A surface made mostly of loops poses an awkward chemical problem. At this site on 6-phosphogluconolactonase from Corynebacterium, proline rings lie among acidic side chains, a histidine and exposed backbone groups. A binder has to cover the nonpolar patches while compensating any polar group that it cuts off from water.

Target sequence: MPLETIKVQDLDAVIQRAANGIEQVLRSARQGSGLYQDGMARIVLTGGGAGIGTLQELARRGTDISNAHFFFGDERNVPSEHPDSNEGQARAALLEAAEIPEAQIHGMQLDGSAMQEAADAYEQAIKEFAPDGFDLHLLGMGGEGHINSLFPESSATAERERLVCPVEDSPKPPAQRVTLTLPAVALAQRVWLLVAGEEKAEAVRMLQAAVSPDQCPAAGAHGREETLLIVAENACT

The starting design was a 68-residue minibinder with two helices joined by a very acidic loop.

Starting sequence: RSEEELEEFERELRKLIRWFIDFLAYFFEKPDDDDDDDESEDELFERFVKFMKWFFKKLEKLYEKYFR

Predicted complex (target, then binder):
Amino acid sequence: MPLETIKVQDLDAVIQRAANGIEQVLRSARQGSGLYQDGMARIVLTGGGAGIGTLQELARRGTDISNAHFFFGDERNVPSEHPDSNEGQARAALLEAAEIPEAQIHGMQLDGSAMQEAADAYEQAIKEFAPDGFDLHLLGMGGEGHINSLFPESSATAERERLVCPVEDSPKPPAQRVTLTLPAVALAQRVWLLVAGEEKAEAVRMLQAAVSPDQCPAAGAHGREETLLIVAENACT
Amino acid sequence: RSEEELEEFERELRKLIRWFIDFLAYFFEKPDDDDDDDESEDELFERFVKFMKWFFKKLEKLYEKYFR
Repeated sequence: MPLETIKVQDLDAVIQRAANGIEQVLRSARQGSGLYQDGMARIVLTGGGAGIGTLQELARRGTDISNAHFFFGDERNVPSEHPDSNEGQARAALLEAAEIPEAQIHGMQLDGSAMQEAADAYEQAIKEFAPDGFDLHLLGMGGEGHINSLFPESSATAERERLVCPVEDSPKPPAQRVTLTLPAVALAQRVWLLVAGEEKAEAVRMLQAAVSPDQCPAAGAHGREETLLIVAENACT
Repeated sequence: RSEEELEEFERELRKLIRWFIDFLAYFFEKPDDDDDDDESEDELFERFVKFMKWFFKKLEKLYEKYFR
């Protein structure tokens, strides 16, 4: 689906809009209107200020998130107890207090050792619990247009067959990551880019100009039914 | 201690050292042109403290596992 832009005032407004939308996704799934029509949504979570902030807002609201399987768009090659783990941060922000069953939290289970086995295992978990894709894929975006751990001119960004692959040389520390690919993003019904900050403005311009995914990986992100850029005013300069 | 256990200890210790080096690299590269949200000096210090507590706890557990 073509990119639709929703401009909002600031980061808090991005978070509020995303939280409102997630509540609608969860209600629709509970009513039998989700992708799988089994009462459960499949949601890919993202890290960063907007992504974790959205989870914190859902926790503050007391939103019932019990009817979802949670996945992660990328993960640093660290255990979930490491302070920089996306899974660890999501658990601290929302999933632990909401008492989400372990069977509904699909982490990449990285431990600092070789990543290919973890990537292969995560691809199998997707095929088991989300074989037809996701109801929602949340994304942040870097100042150079990266999403997940898909960076400009990276081999991971060029991947067209695998759903999950390792990244050995991320330009941002830590260098080792496992990421969902552009094919995996394309499995989502809804793809939402949550963007705030002046440092994102060039990437927003590249995304809206529809440059190639090699130059701006976010430009390769498309949902089956919806592709939204939810963007704060300070990233639209 | 078996040769296998010593090799496992060395692998786990190398992972901890790698994570420490990665943290230092990340710590010194903030806040210049990071694509994450800006962190204040207080937030950066809190992150440093959280990491160091986690790191020493892991080191303690590693010692207990192999040297009791």

All structures and binding effects described here were computed, and none was measured.

In the starting model, the binder's first helix placed Lys15 and Trp19 near target Asp111 and Gly112, with Asp22 and Tyr26 beside target Pro174 and Pro173. Its second helix presented Arg47, Phe51 and Trp54 to the target loop running from Pro79 to Asp84. Each new design was made from the current lead and compared with it.

## Design 1: D22N

With D22N, computed binding went down. Asp22, in the binder's first helix, had rested against target Pro174, and the asparagine variant could not be docked with confidence. Asparagine keeps nearly the same shape but loses the negative charge. That charge may have mattered, although a contact with proline does not explain why. The starting design remained the lead.

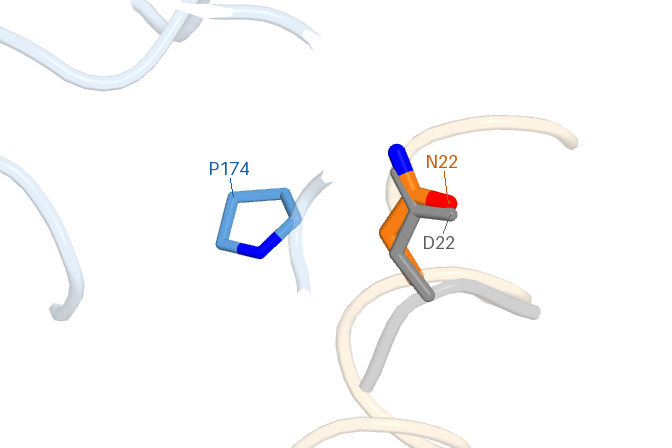
The binder's D22N substitution beside target Pro174, with the old side chain in gray, the new one in orange and target residues in blue. These views use one predicted model apiece and draw its polar contacts as dashes; the text goes by what most predictions agree on, which may be fewer bonds.

## Design 2: D37N and W54T

The pair D37N and W54T was predicted to diminish binding greatly and was dropped. Binder Asp37, in the loop, had sat near the like charge of target Glu199. Binder Trp54, in the second helix, had covered target Pro79, Glu81, His82 and Pro83 and hydrogen-bonded to the Glu81 backbone. No reliable pose emerged for the variant. Replacing a broad ring with small threonine plausibly outweighed any relief of repulsion, but the two effects were not separated.

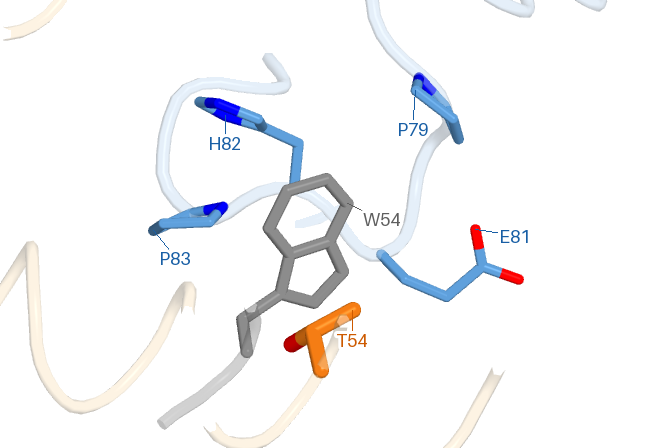
W54T on the binder, with target Pro79, Glu81, His82 and Pro83.

## Design 3: K15R

K15R underperformed in silico and was set aside. Lys15, in the binder's first helix, had donated a hydrogen bond to the backbone of target Asp111 and lain against Gly112. With arginine, the binder's placement became uncertain. Since the charge was conserved, the broader guanidinium tip may have fitted poorly so close to the target backbone.

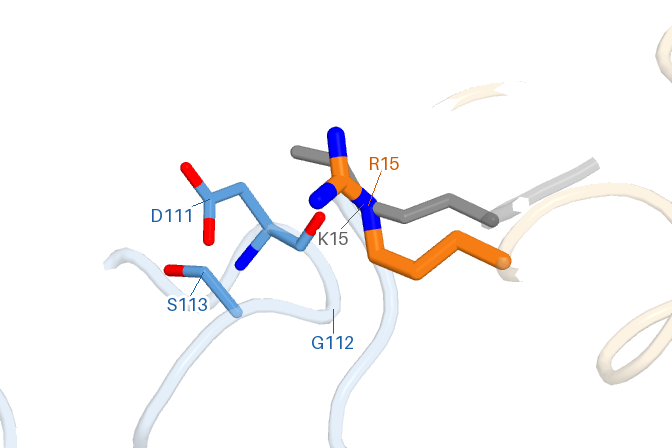
K15R on the binder, near target Asp111, Gly112 and Ser113.

## Design 4: W54F

W54F was predicted to stabilize the complex and became the current lead. Phenylalanine kept the tryptophan's contacts with target Pro79, Glu81, His82 and Pro83 but could not form its hydrogen bond to the Glu81 backbone. That bond was evidently dispensable. Aromatic faces pair well with proline rings, and the smaller ring may have settled more comfortably on this loop.

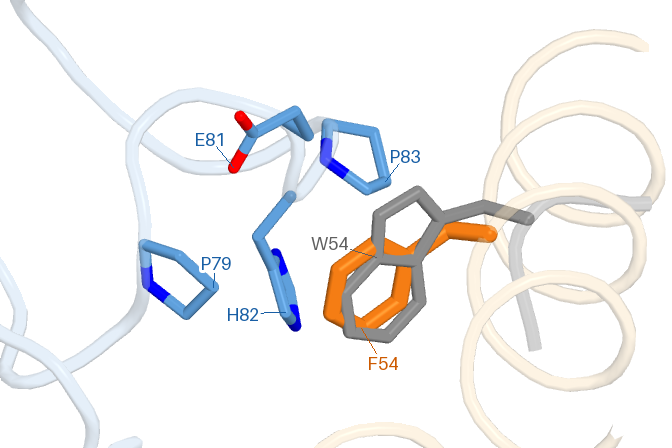
W54F on the binder, against target Pro79, Glu81, His82 and Pro83.

## Design 5: D32Y

Computed binding was essentially unchanged by D32Y. Asp32, in the binder's loop, had only grazed target Lys172, and tyrosine found no lasting partner. An aromatic ring offers little without a surface to lie on. The substitution was not kept.

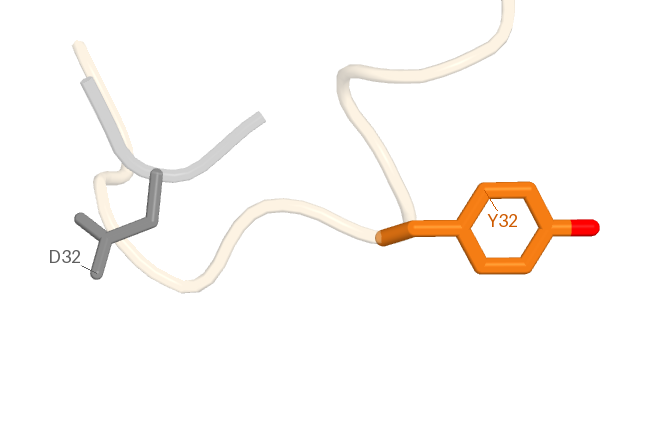
D32Y, with the previous binder superimposed on the new pose and no target residue near enough to draw.

## Design 6: Y26V and F51W

Together, Y26V and F51W were inferior by the score, and neither was retained. In the binder's first helix, valine sat more firmly on target Pro173 than Tyr26 had. In the second, Phe51 had lain against target His82 and Pro83, whereas tryptophan made a hydrogen bond to His82 in place of that packing. The exchange may have been a poor one, though valine, which is less favorable in helices, could also have contributed.

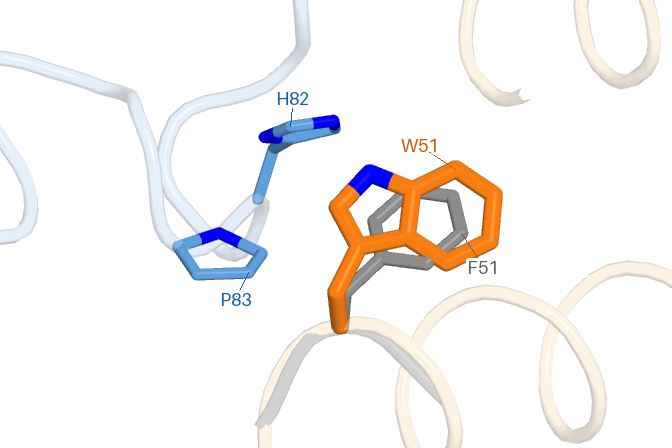
F51W on the binder, beside target His82 and Pro83.

## Design 7: W19F

W19F performed about as well in silico as the current lead, which stayed in place. Binder Trp19 had hydrogen-bonded to the backbone of target Asn77 and contacted Val78, Pro79, His82, Asp111 and Gly112. Phenylalanine kept most of this packing but lost the hydrogen bond and the Asp111 contact. The bond from binder Lys15 to the Asp111 backbone also disappeared. Aromatic coverage therefore seemed more important here than either hydrogen bond.

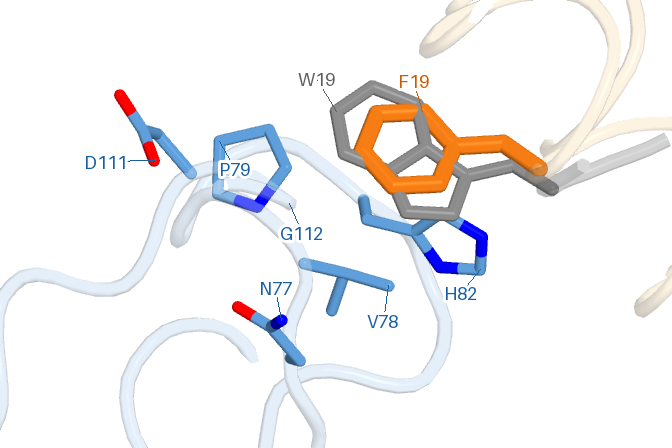
W19F on the binder, among target Asn77, Val78, Pro79, His82, Asp111 and Gly112.

## Design 8: D22Y

Computed binding fell sharply with D22Y, and the design was discarded. Binder Asp22 had touched target Pro174, but the tyrosine variant yielded no trustworthy arrangement. A nearby proline was thus no guarantee that a ring would help. Both tyrosine and asparagine removed the charge, and tyrosine's bulk may have added a further penalty.

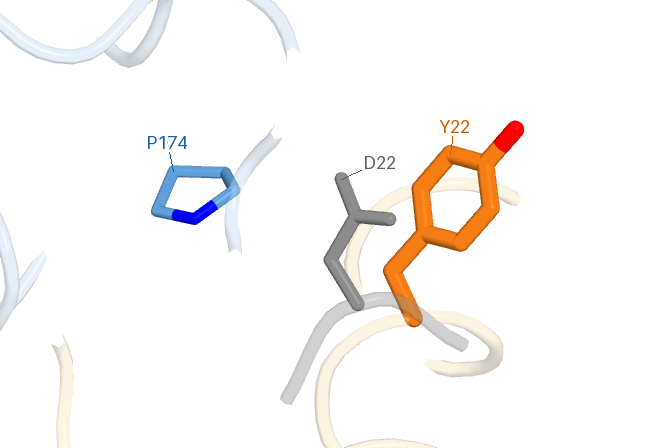
D22Y on the binder, next to target Pro174.

## Design 9: R18S and D35N

Combining R18S with D35N made no appreciable difference to the score, so both were left behind. Neither arginine nor serine at position 18 of the binder's first helix engaged the target consistently in this pose. In the binder's loop, Asp35 had brushed target Gly49, Glu199 and Lys200, while asparagine brushed only Gly49. Binder Lys50 also lost contact with target Pro83. These interactions appeared to be peripheral.

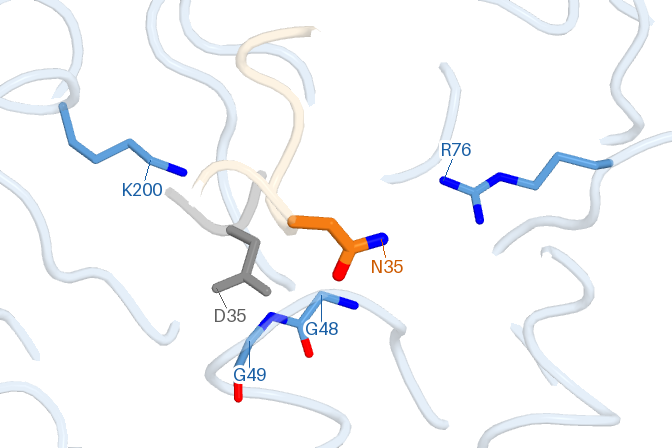
D35N on the binder, with target Gly48, Gly49, Arg76 and Lys200.

## Design 10: Y26F

Y26F was predicted to leave binding much as it was and was not adopted. Both rings at binder position 26 made only glancing contact with target Pro173. The tyrosine hydroxyl, the sole difference between them, apparently contributed little.

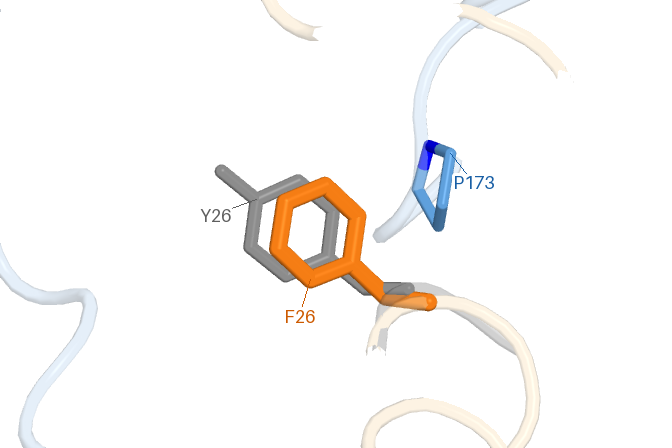
Y26F on the binder, near target Pro173.

## Design 11: F54L

F54L was predicted to destabilize the complex severely. Binder Phe54 had spanned target Pro79, Glu81, His82 and Pro83, and with leucine no dependable pose was found. Leucine is hydrophobic and suits a helix, but it lacks a flat face. Since tryptophan and phenylalanine both supported a pose, while the leucine and threonine variants did not, this patch probably needed an aromatic ring. Phe54 stayed.

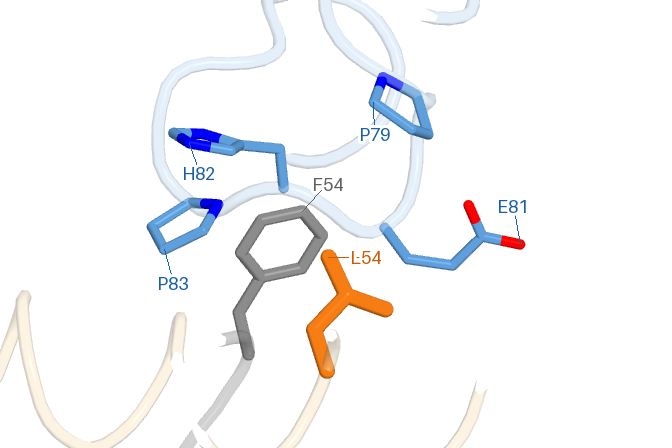
F54L on the binder, facing target Pro79, Glu81, His82 and Pro83.

## Design 12: D32N

The score hardly moved with D32N, and the lead was unchanged. The faint contact between binder Asp32 and target Lys172 vanished, and asparagine formed no stable replacement. As with tyrosine, removing this loop charge carried no evident cost.

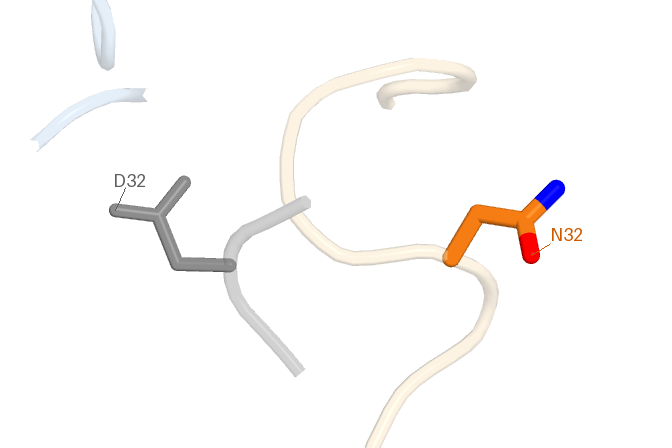
D32N, with the earlier binder overlaid on the new pose and no target residue within drawing range.

## Design 13: D22V and E29D

The design carrying D22V and E29D underperformed by a wide margin in silico and was abandoned. Binder Asp22 had leaned on target Pro174, and Glu29, in the binder's loop, had skimmed Pro173. The variant's position on the target could not be established. Valine was a natural suspect, given the other replacements of Asp22, but shortening Glu29 may have shared the blame.

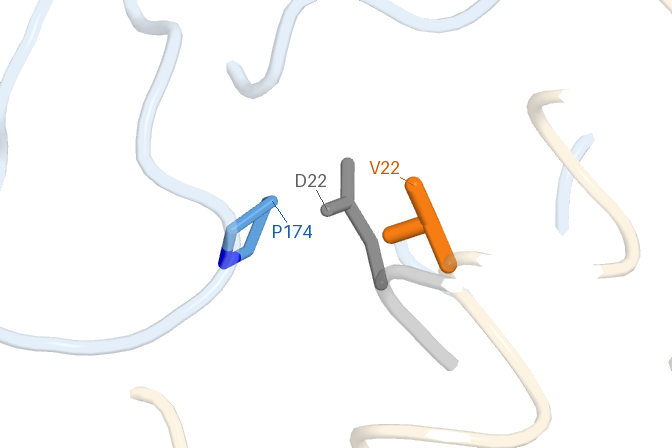
D22V on the binder, alongside target Pro174.

## Design 14: R47Q and K58M

R47Q with K58M was predicted to diminish binding, so the lead stood. In the binder's second helix, Arg47 had formed a salt bridge with target Asp84 at the start, but in the current lead it only just reached that residue. Binder Lys58 made a similarly marginal contact with target Pro79. Neither replacement held on to the target, and the pose shifted. Losing two positive charges near an acidic loop may have weakened the attraction.

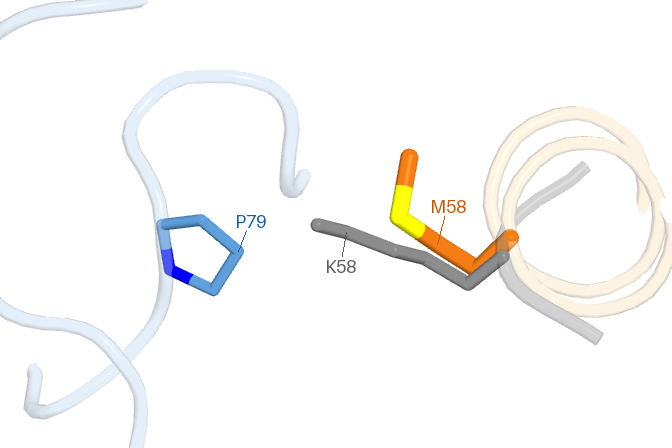
K58M on the binder, near target Pro79.

## Design 15: R47Y

Computed binding went up with R47Y, which joined W54F in the current lead. Where arginine had scarcely met target Asp84, tyrosine lay against both Pro83 and Asp84 and hydrogen-bonded to Asp84. Its ring could cover the proline while its hydroxyl served the acid, a combination that likely explained the gain. Positive charge was therefore not required here. The design improved even though binder Asp22 lost its contact with target Pro174.

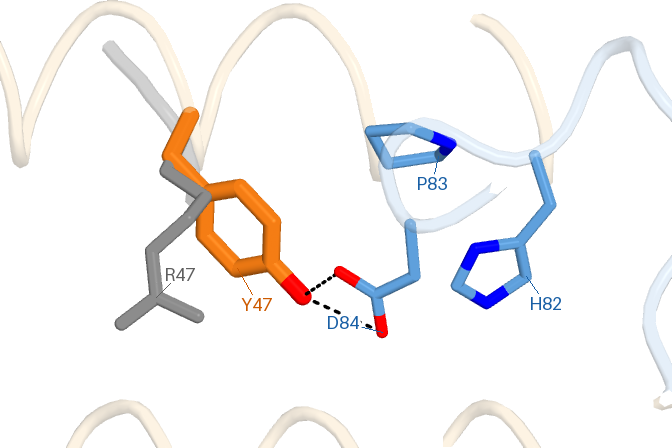
R47Y on the binder, with target His82, Pro83 and Asp84.

## Design 16: D33S and D34I

D33S and D34I jointly proved inferior by the score and were not carried forward. Both binder loop aspartates had lightly touched target Lys172 and Glu199, and Asp34 had also grazed Gly142 and Gly143. Serine and isoleucine made no persistent contacts. Such faint interactions do not readily explain the decline, although an exposed isoleucine or an altered loop conformation might.

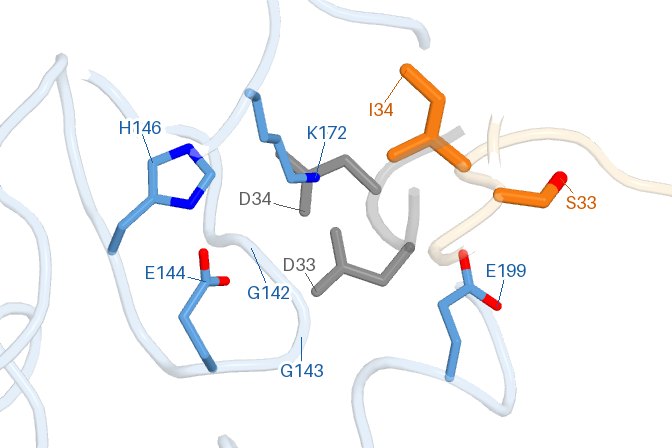
D34I and D33S on the binder, with target Gly142, Gly143, Glu144, His146, Lys172 and Glu199.

## Design 17: K15I and Y26G

The combination of K15I and Y26G outperformed the current lead in silico and replaced it. Isoleucine gave up the lysine's hydrogen bond to the target Asp111 backbone but still lay against Gly112. Binder Tyr26 had by then no regular contact, and glycine came just within reach of target Pro173.

The pose also shifted. Binder Arg18 now rested on target Gln176 and hydrogen-bonded to it, and binder Asp22 returned to target Pro174, while binder Trp19 lost touch with target His82. Smaller side chains may have let the first helix settle differently, but neither substitution was tested alone, so neither could be credited.

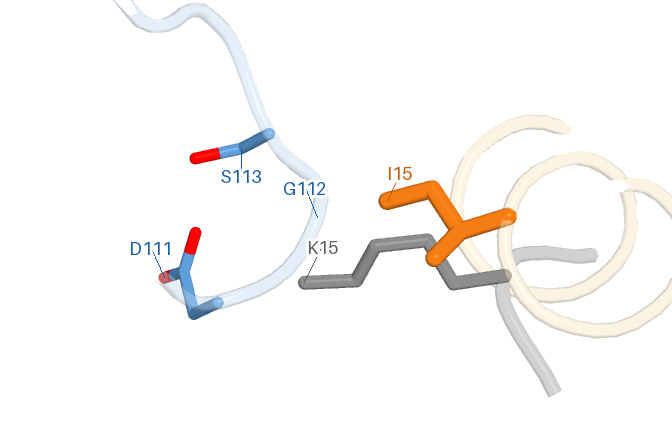
K15I on the binder, beside target Asp111, Gly112 and Ser113.

## Design 18: E64N

E64N had no clear effect on computed binding and was not kept. Position 64, late in the binder's second helix, had no sustained contact with the target as either glutamate or asparagine, consistent with a location outside the interface.

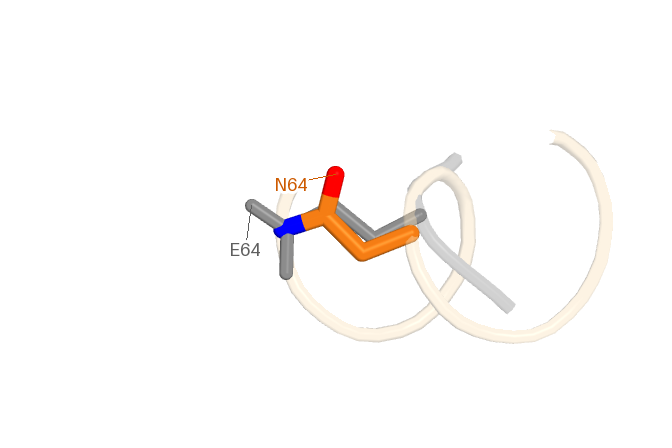
E64N on the binder, with no target residue close enough to show.

## The final design

The best design overall was Design 17, which carried K15I, Y26G, R47Y and W54F. It was far superior to the starting design by the score, and its interface was predicted with confidence.

Final sequence: RSEEELEEFERELRILIRWFIDFLAGFFEKPDDDDDDDESEDELFEYFVKFMKFFFKKLEKLYEKYFR

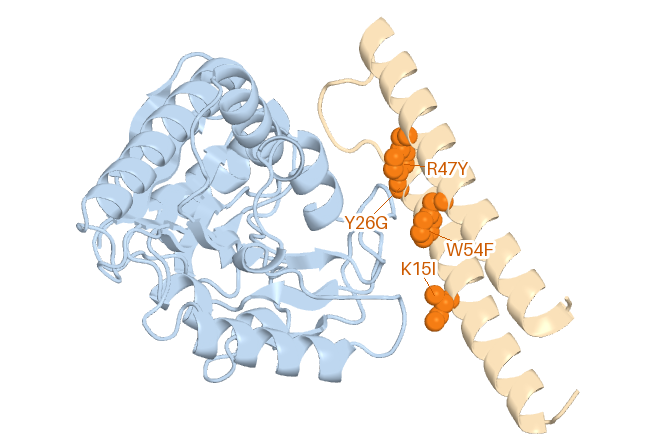
The whole final complex, with the target in pale blue, the binder in pale orange and the side chains that differ from the start as orange spheres.

The predictions favored a row of aromatic side chains on the binder's second helix, covering the target loop from Pro79 to Asp84. Phenylalanine was the best residue tried at position 54, Phe51 covered target His82 and Pro83, and Tyr47 combined packing with a hydrogen bond to target Asp84. Binder Lys50 added contact with target Pro83.

On the first helix, the models favored a ring at position 19, either tryptophan or phenylalanine, over target Val78, Pro79 and Gly112, and aspartate at position 22 beside target Pro174. Ile15 and Gly26 were favored as a pair. In the resulting pose, binder Arg18 hydrogen-bonded to target Gln176 and the Gly112 backbone, while binder Ala25 and Glu29 met target Pro173.

The predictions argued against a nonaromatic residue at binder position 54, arginine at 15 and every replacement tried for Asp22. No design that altered the binder's acidic loop brought a gain. Overall, they favored well-fitted rings on the target's Pro79 and Pro83 loop, even at the expense of an existing hydrogen bond.